# Nanobody mutations against a Lawsonella DUF448 protein

An arginine, with its long stem and flat, positively charged tip, stands on a strand of the target, a DUF448 domain-containing protein from Lawsonella. The surrounding site mixes charged, polar and hydrophobic residues.

Target sequence: MAICKVHRPTRMCIVTREKRECAALWRFVSRTNAGGTELVFDPQAVLPGRGAWILSDQHVYELALQRRSFQRALRVQGMLNTDAATQAVSEWCSTLDEEVHSYE

Starting nanobody: EVQLVESGGGLVQPGGSLRLSCAASRFRFSIFYMYWVRQAPGKGLEWVSEISSDGGTTKYPDSVKGRFTISRDNAKNTLYLQMNSLRPEDTAVYYCAASVFSDAGQILRTGDYYRGQGTLVTVSS

Modelled complex:
Amino acid sequence: MAICKVHRPTRMCIVTREKRECAALWRFVSRTNAGGTELVFDPQAVLPGRGAWILSDQHVYELALQRRSFQRALRVQGMLNTDAATQAVSEWCSTLDEEVHSYE
Amino acid sequence: EVQLVESGGGLVQPGGSLRLSCAASRFRFSIFYMYWVRQAPGKGLEWVSEISSDGGTTKYPDSVKGRFTISRDNAKNTLYLQMNSLRPEDTAVYYCAASVFSDAGQILRTGDYYRGQGTLVTVSS
């Protein structure tokens, strides 16, 4: 008996170098403006441009910062401002801890 | 911060069985490789089991293969180790460990893992 398999999109985590389903990953892009280049958290994978993907965990995000993985993956020349992305990741993780409320 | 709490250790006679549990919290359990590692009295850490993030792949060293079974329940954020046919040399503190990396030897050398406080298993007559 053959098992019907469903293909799912995969990307490589830039920290571990392993391919995982996109549902297990977070996407980031860079944006360059008059003030410089900044890292942008794109958890719904909707922003244009080259993406860098990591396993969707705050500790992996911290490893990526420590190892400058985003600069390499996004081909950023010079300084990459990560402050806004760091705050966005922290806020995203905090909202996932909301208590479940009963209906009806 | 990452929290890993082991339980299920105790005193058991040779040939007996124990089941260890590890409750995980404060990280996304389902994307981490999980490990059991142990430290016998006077010795360094030794890995005894590895399980992939989705549970699809398990690994064991020859010293425990066929006797120990690692499993995980990602819905309950819990890791397990079923230990059968226990021997006196299995006496150790057993630790639950979590890493995003898949190489047990490498994570022990580099320290790229989180671990709990451990649970003592004593195998003695």

All structures and outcomes here come from a predictive model rather than experiment, so real binding may differ. Every mutation is in the binder, and each mutant is compared with the running best, initially the starting nanobody.

## 1. Leucine in place of Tyr114

Q: Is leucine in place of Tyr114, in CDR3, something I'd regret ordering?

A: Probably; predicted binding gets worse. Neither version settles reliably on the target, so contacts cannot explain the drop. Tyr114 stays.

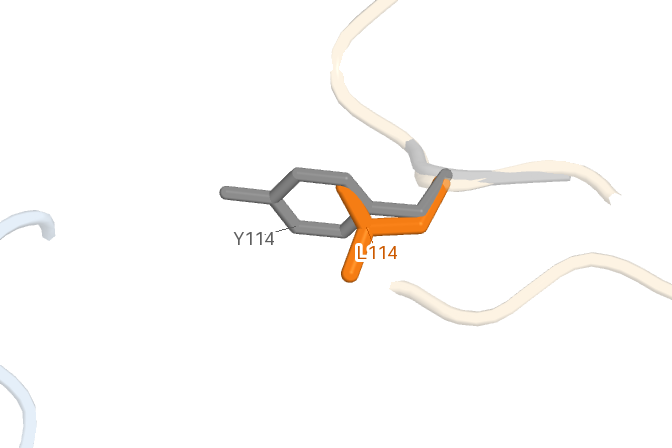
Leucine (orange) in place of Tyr114 (gray), with the old binder laid onto the new pose; target residues, blue in close-ups, are too distant to draw. Each close-up shows one of several predicted models, with close polar atoms joined by dashes; some don't hold up in repeat predictions, and the text doesn't count them.

## 2. Tyrosine in place of Phe32

Q: Before I order tyrosine in place of Phe32, in CDR1, does it hurt binding?

A: No, it is predicted to help greatly. The binder, previously without a dependable placement, now has Tyr32 lying against the target's loop residue Asp57 and hydrogen bonding to it. Tyrosine adds only a hydroxyl, a good partner for a carboxylate, so that bond plausibly anchors the loop. This mutant becomes the running best.

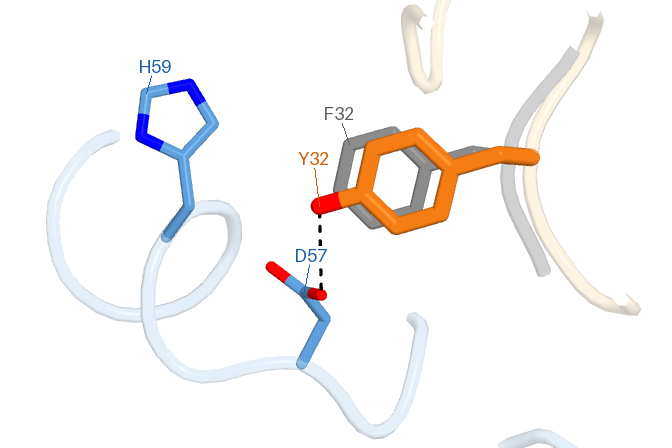
Tyrosine in place of Phe32, with target Asp57 and His59.

## 3. Tyrosine in place of Phe101

Q: Does tyrosine in place of Phe101, in CDR3, sacrifice binding strength?

A: Yes, much of the predicted strength goes. Phe101 rests on a largely hydrophobic patch formed by target Val15, Thr16 and Leu63. With tyrosine, the binder's placement becomes uncertain, perhaps because the hydroxyl finds neither room nor a partner there. Phe101 stays.

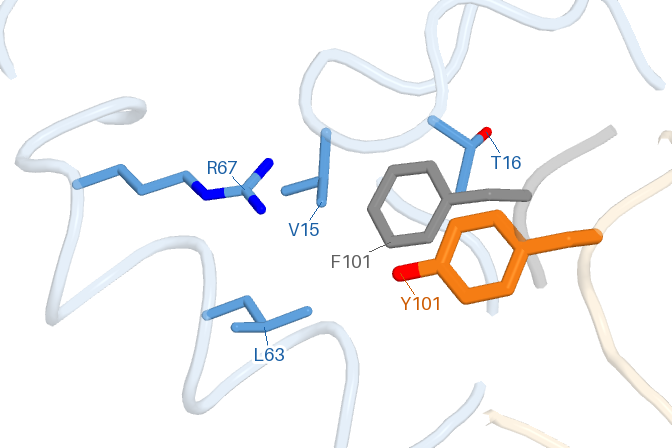
Tyrosine in place of Phe101, with target Val15, Thr16, Leu63 and Arg67.

## 4. Leucine in place of Ile31

Q: Does leucine in place of Ile31, in CDR1, lose or gain affinity?

A: It gains predicted affinity. Isoleucine touches target Leu55 and makes a backbone hydrogen bond to target Arg20. Leucine instead nestles against target Ala24 and Ser56. The two side chains are the same size, so the position of the branch probably improves the fit. Leu31 joins Tyr32 in the running best.

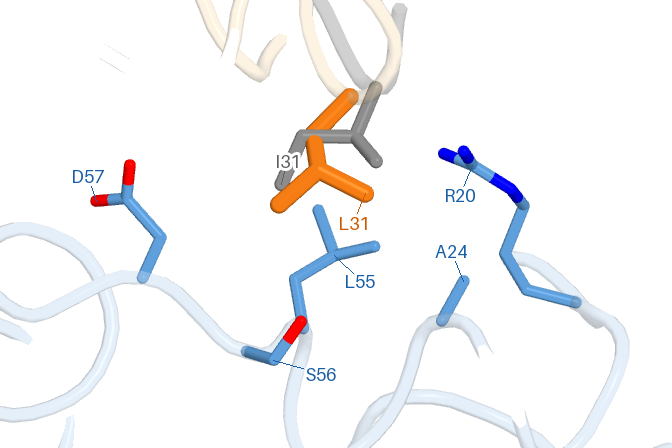
Leucine in place of Ile31, with target Arg20, Ala24, Leu55 and Ser56.

## 5. Isoleucine in place of Phe101

Q: Would I regret ordering isoleucine in place of Phe101?

A: Probably; modelled binding gets far worse. The ring that covers target Val15, Thr16 and Leu63 is gone, and no convincing complex emerges. Being hydrophobic is apparently not enough here. Phe101 stays.

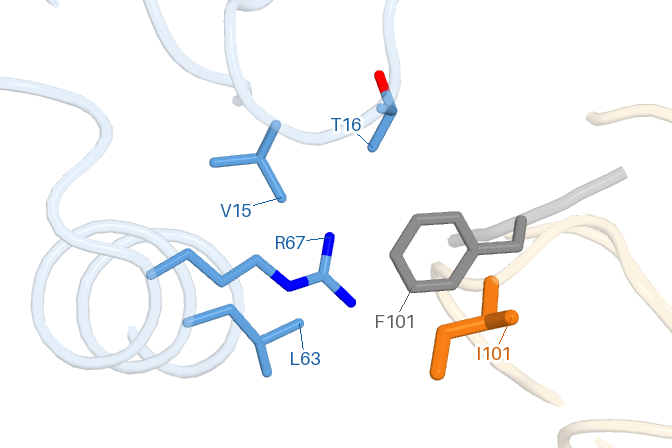
Isoleucine in place of Phe101, with target Val15, Thr16, Leu63 and Arg67.

## 6. Alanine in place of Ser102

Q: Before alanine in place of Ser102 goes on the order sheet, does it hurt binding?

A: No, it is predicted to be essentially neutral. At this CDR3 position both residues only graze target Glu18, so the serine hydroxyl seems to contribute little. The running best keeps Ser102.

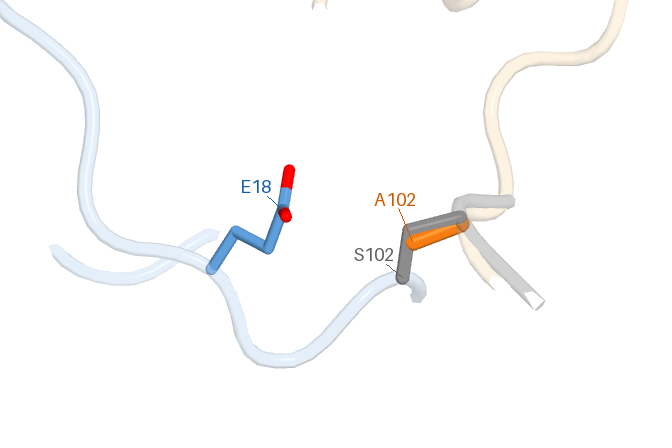
Alanine in place of Ser102, with target Glu18.

## 7. Asparagine in place of Leu31

Q: Does asparagine in place of Leu31 sacrifice binding strength?

A: Yes, computed strength falls sharply. Asparagine makes a backbone hydrogen bond to target Arg20 but gives up the packing against target Ala24 and Ser56. Although similar to leucine in outline, its polar amide is probably a poor partner for alanine's methyl group. Leu31 stays.

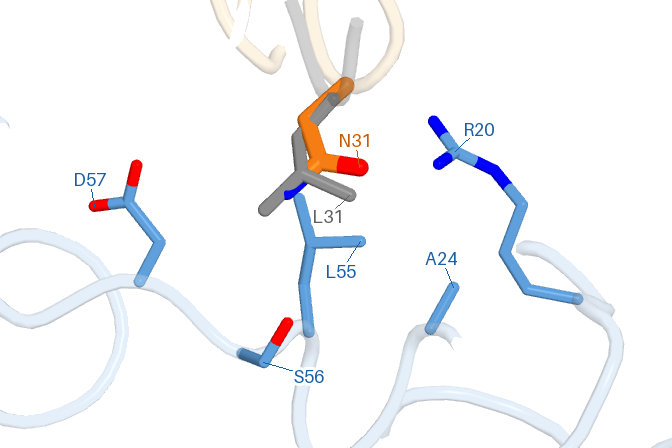
Asparagine in place of Leu31, with target Arg20, Ala24 and Ser56.

## 8. Arginine in place of Leu31

Q: Could you tell me whether arginine in place of Leu31 loses or gains affinity?

A: It loses a great deal of predicted affinity. Leucine's fit against target Ala24 and Ser56 gives way to an uncertain complex. Arginine may be too long and polar for this spot, and target Arg20 could repel it. Leu31 stays.

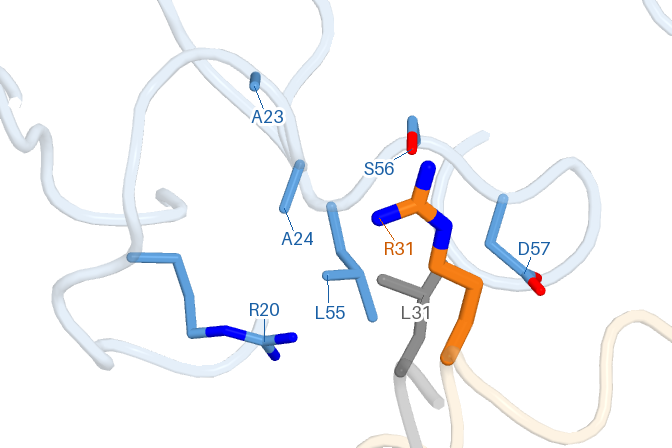
Arginine in place of Leu31, with target Arg20, Ala23, Ala24 and Ser56.

## 9. Serine in place of Phe101

Q: Is serine in place of Phe101 an order I'd regret?

A: Probably; expected binding is far worse, and the binder no longer docks reliably. Small, polar serine presumably cannot cover target Val15, Thr16 and Leu63. Together with tyrosine and isoleucine, it suggests a need for a flat, wholly nonpolar ring. Phe101 stays.

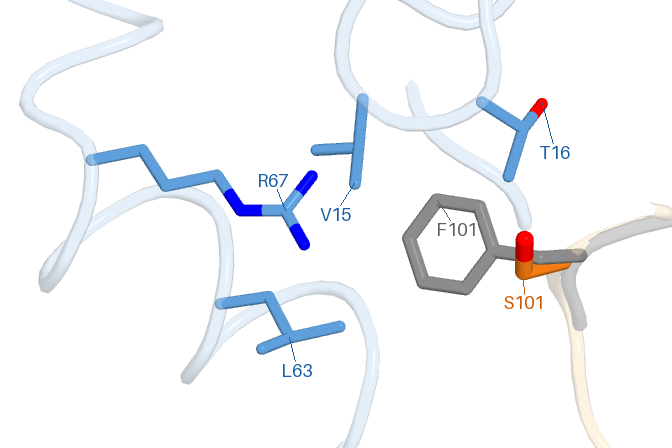
Serine in place of Phe101, with target Val15, Thr16, Leu63 and Arg67.

## 10. Histidine in place of Tyr114

Q: Before I order histidine in place of Tyr114, does it hurt binding?

A: No, predicted binding is about the same. Either ring just brushes target His59, which suggests a position at the interface's edge and leaves the earlier loss with leucine unexplained. Tyr114 stays.

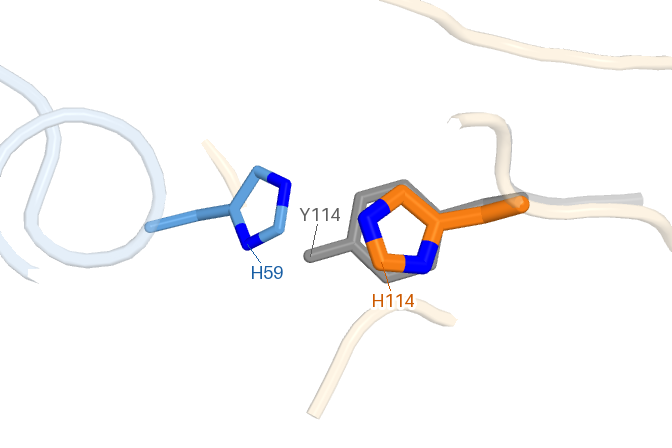
Histidine in place of Tyr114, with target His59.

## 11. Tyrosine in place of Ser53

Q: Does tyrosine in place of Ser53, in CDR2, sacrifice binding strength?

A: No, predicted strength improves. Serine hydrogen bonds to target Arg20, whereas tyrosine lies against it. Aromatic rings pair well with arginine's stem and charged tip, and this broader contact likely outweighs the lost bond. Tyr53 joins Leu31 and Tyr32 in the running best.

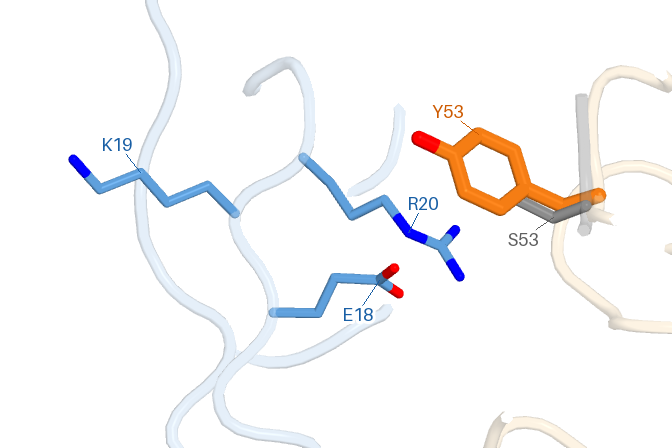
Tyrosine in place of Ser53, with target Glu18, Lys19 and Arg20.

## 12. Glutamate in place of Leu31

Q: Does glutamate in place of Leu31 lose or gain affinity relative to the running best?

A: Modelled affinity drops steeply. Leu31 now makes a backbone hydrogen bond to target Arg20 besides touching Ala24 and Ser56, while the glutamate mutant has no trustworthy placement. Since arginine also fares badly, charge of either sign seems unwelcome. Leu31 stays.

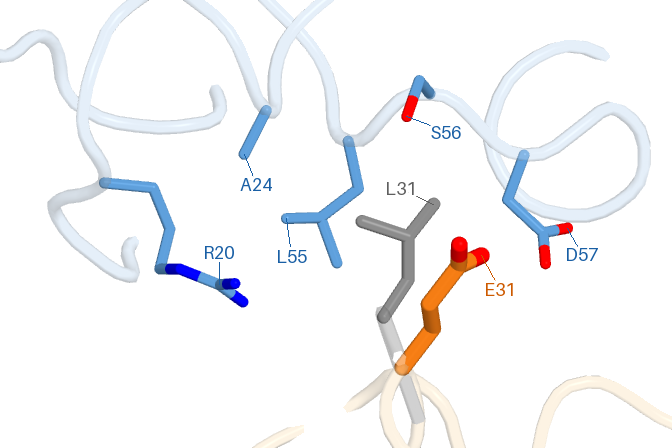
Glutamate in place of Leu31, with target Arg20, Ala24 and Ser56.

## 13. Aspartate in place of Tyr32

Q: Would I regret ordering aspartate in place of Tyr32?

A: Probably; predicted binding gets far worse. Tyrosine's hydrogen bond and packing with target Asp57 are lost, and the complex becomes uncertain. Aspartate is much shorter and would likely bring two negative charges together. Tyr32 stays.

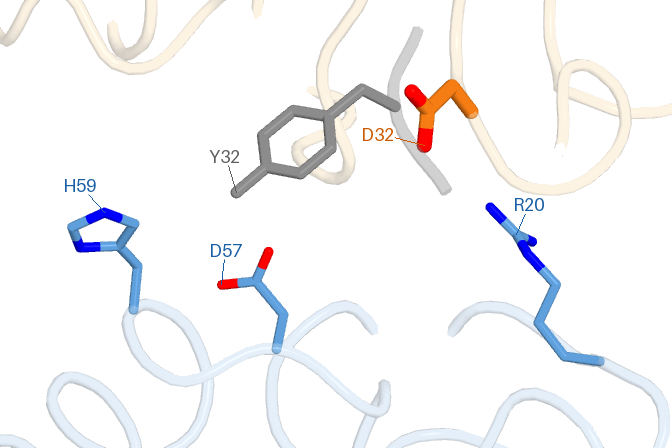
Aspartate in place of Tyr32, with target Arg20, Asp57 and His59.

## 14. Glutamine in place of Leu31

Q: Before I order glutamine in place of Leu31, does it hurt binding?

A: Yes, predicted binding suffers. Glutamine keeps the backbone bond to target Arg20, touches Leu55 and hydrogen bonds to Ser56, but misses Ala24. The added polar bond apparently does not repay the loss of leucine's packing. Leu31 stays.

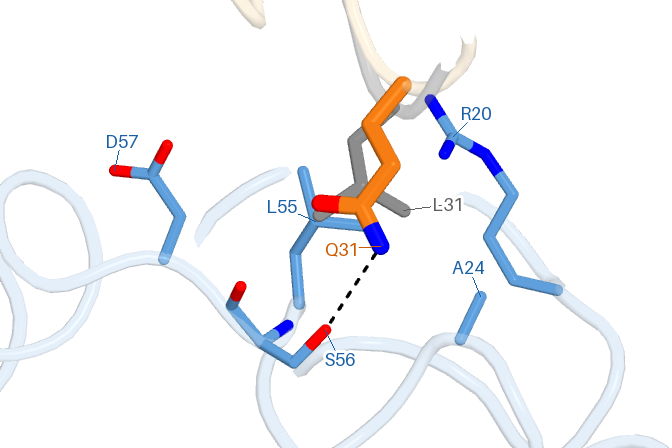
Glutamine in place of Leu31, with target Arg20, Ala24, Leu55 and Ser56.

## 15. Glutamine in place of Tyr32

Q: Does glutamine in place of Tyr32 sacrifice binding strength?

A: Yes, the computed loss is large. Without tyrosine's hold on target Asp57, the binder finds no clear placement. Glutamine can donate hydrogen bonds and phenylalanine has a ring, but this position seems to need both features together. Tyr32 stays.

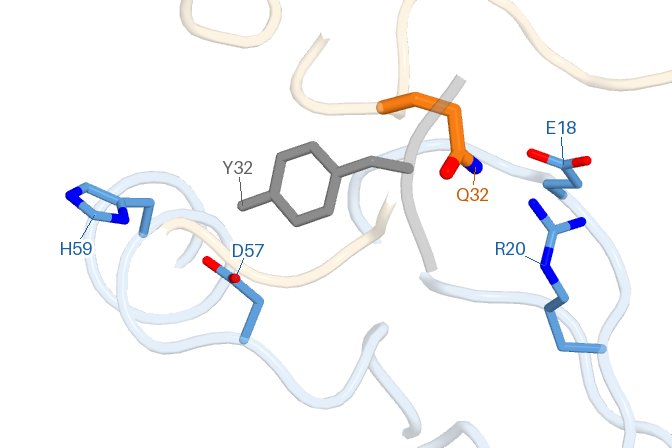
Glutamine in place of Tyr32, with target Glu18, Arg20, Asp57 and His59.

## 16. Lysine in place of Asp112

Q: Does lysine in place of Asp112, in CDR3, lose or gain affinity?

A: It loses predicted affinity. Aspartate hydrogen bonds to His59 on a target helix, while lysine makes no lasting contact with the target. Removing that hydrogen bond acceptor is the likely cost. Asp112 stays.

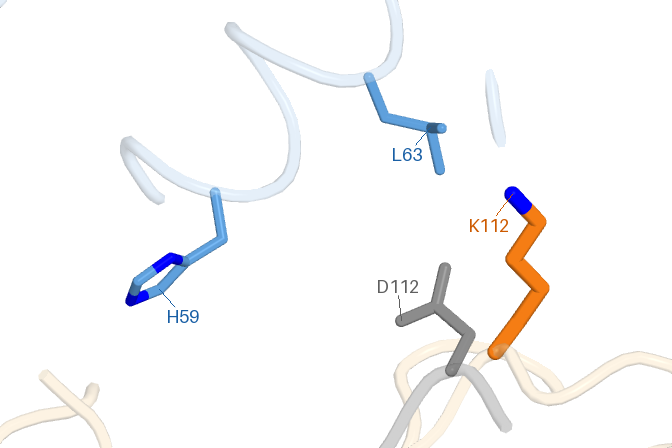
Lysine in place of Asp112, with target His59 and Leu63.

## What this target wants from a binder

The best design overall carries Leu31, Tyr32 and Tyr53, and is predicted to bind far better than the starting nanobody.

Final sequence: EVQLVESGGGLVQPGGSLRLSCAASRFRFSLYYMYWVRQAPGKGLEWVSEISYDGGTTKYPDSVKGRFTISRDNAKNTLYLQMNSLRPEDTAVYYCAASVFSDAGQILRTGDYYRGQGTLVTVSS

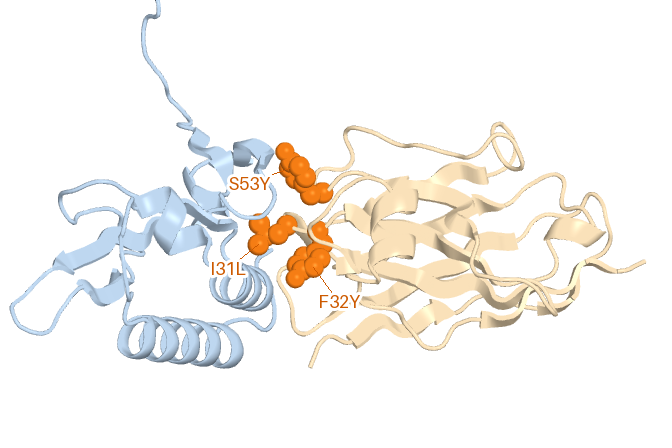
The final complex, with the target pale blue, the binder pale orange and the side chains that differ from the start as orange spheres.

The predictions favor a binder with tyrosine at 32 to pack and hydrogen bond with target Asp57, phenylalanine at 101 to cover target Val15, Thr16 and Leu63, and leucine at 31 against target Ala24 and Ser56. They also prefer tyrosine at 53 against target Arg20, and aspartate at 112 to bond with target His59.

Other binder residues take part in the modelled interface but are untested by mutation. Arg28 hydrogen bonds to target Ser56, Tyr33 bonds to and rests against target Glu18, and Val100 meets target Thr16, Leu55 and Val60. At the edge, alanine at 102 and histidine at 114 are tolerated.

The predictions argue against polar or charged residues at 31, losing the ring or hydroxyl at 32, adding a hydroxyl or removing the ring at 101, lysine at 112 and, in the starting design at least, leucine at 114.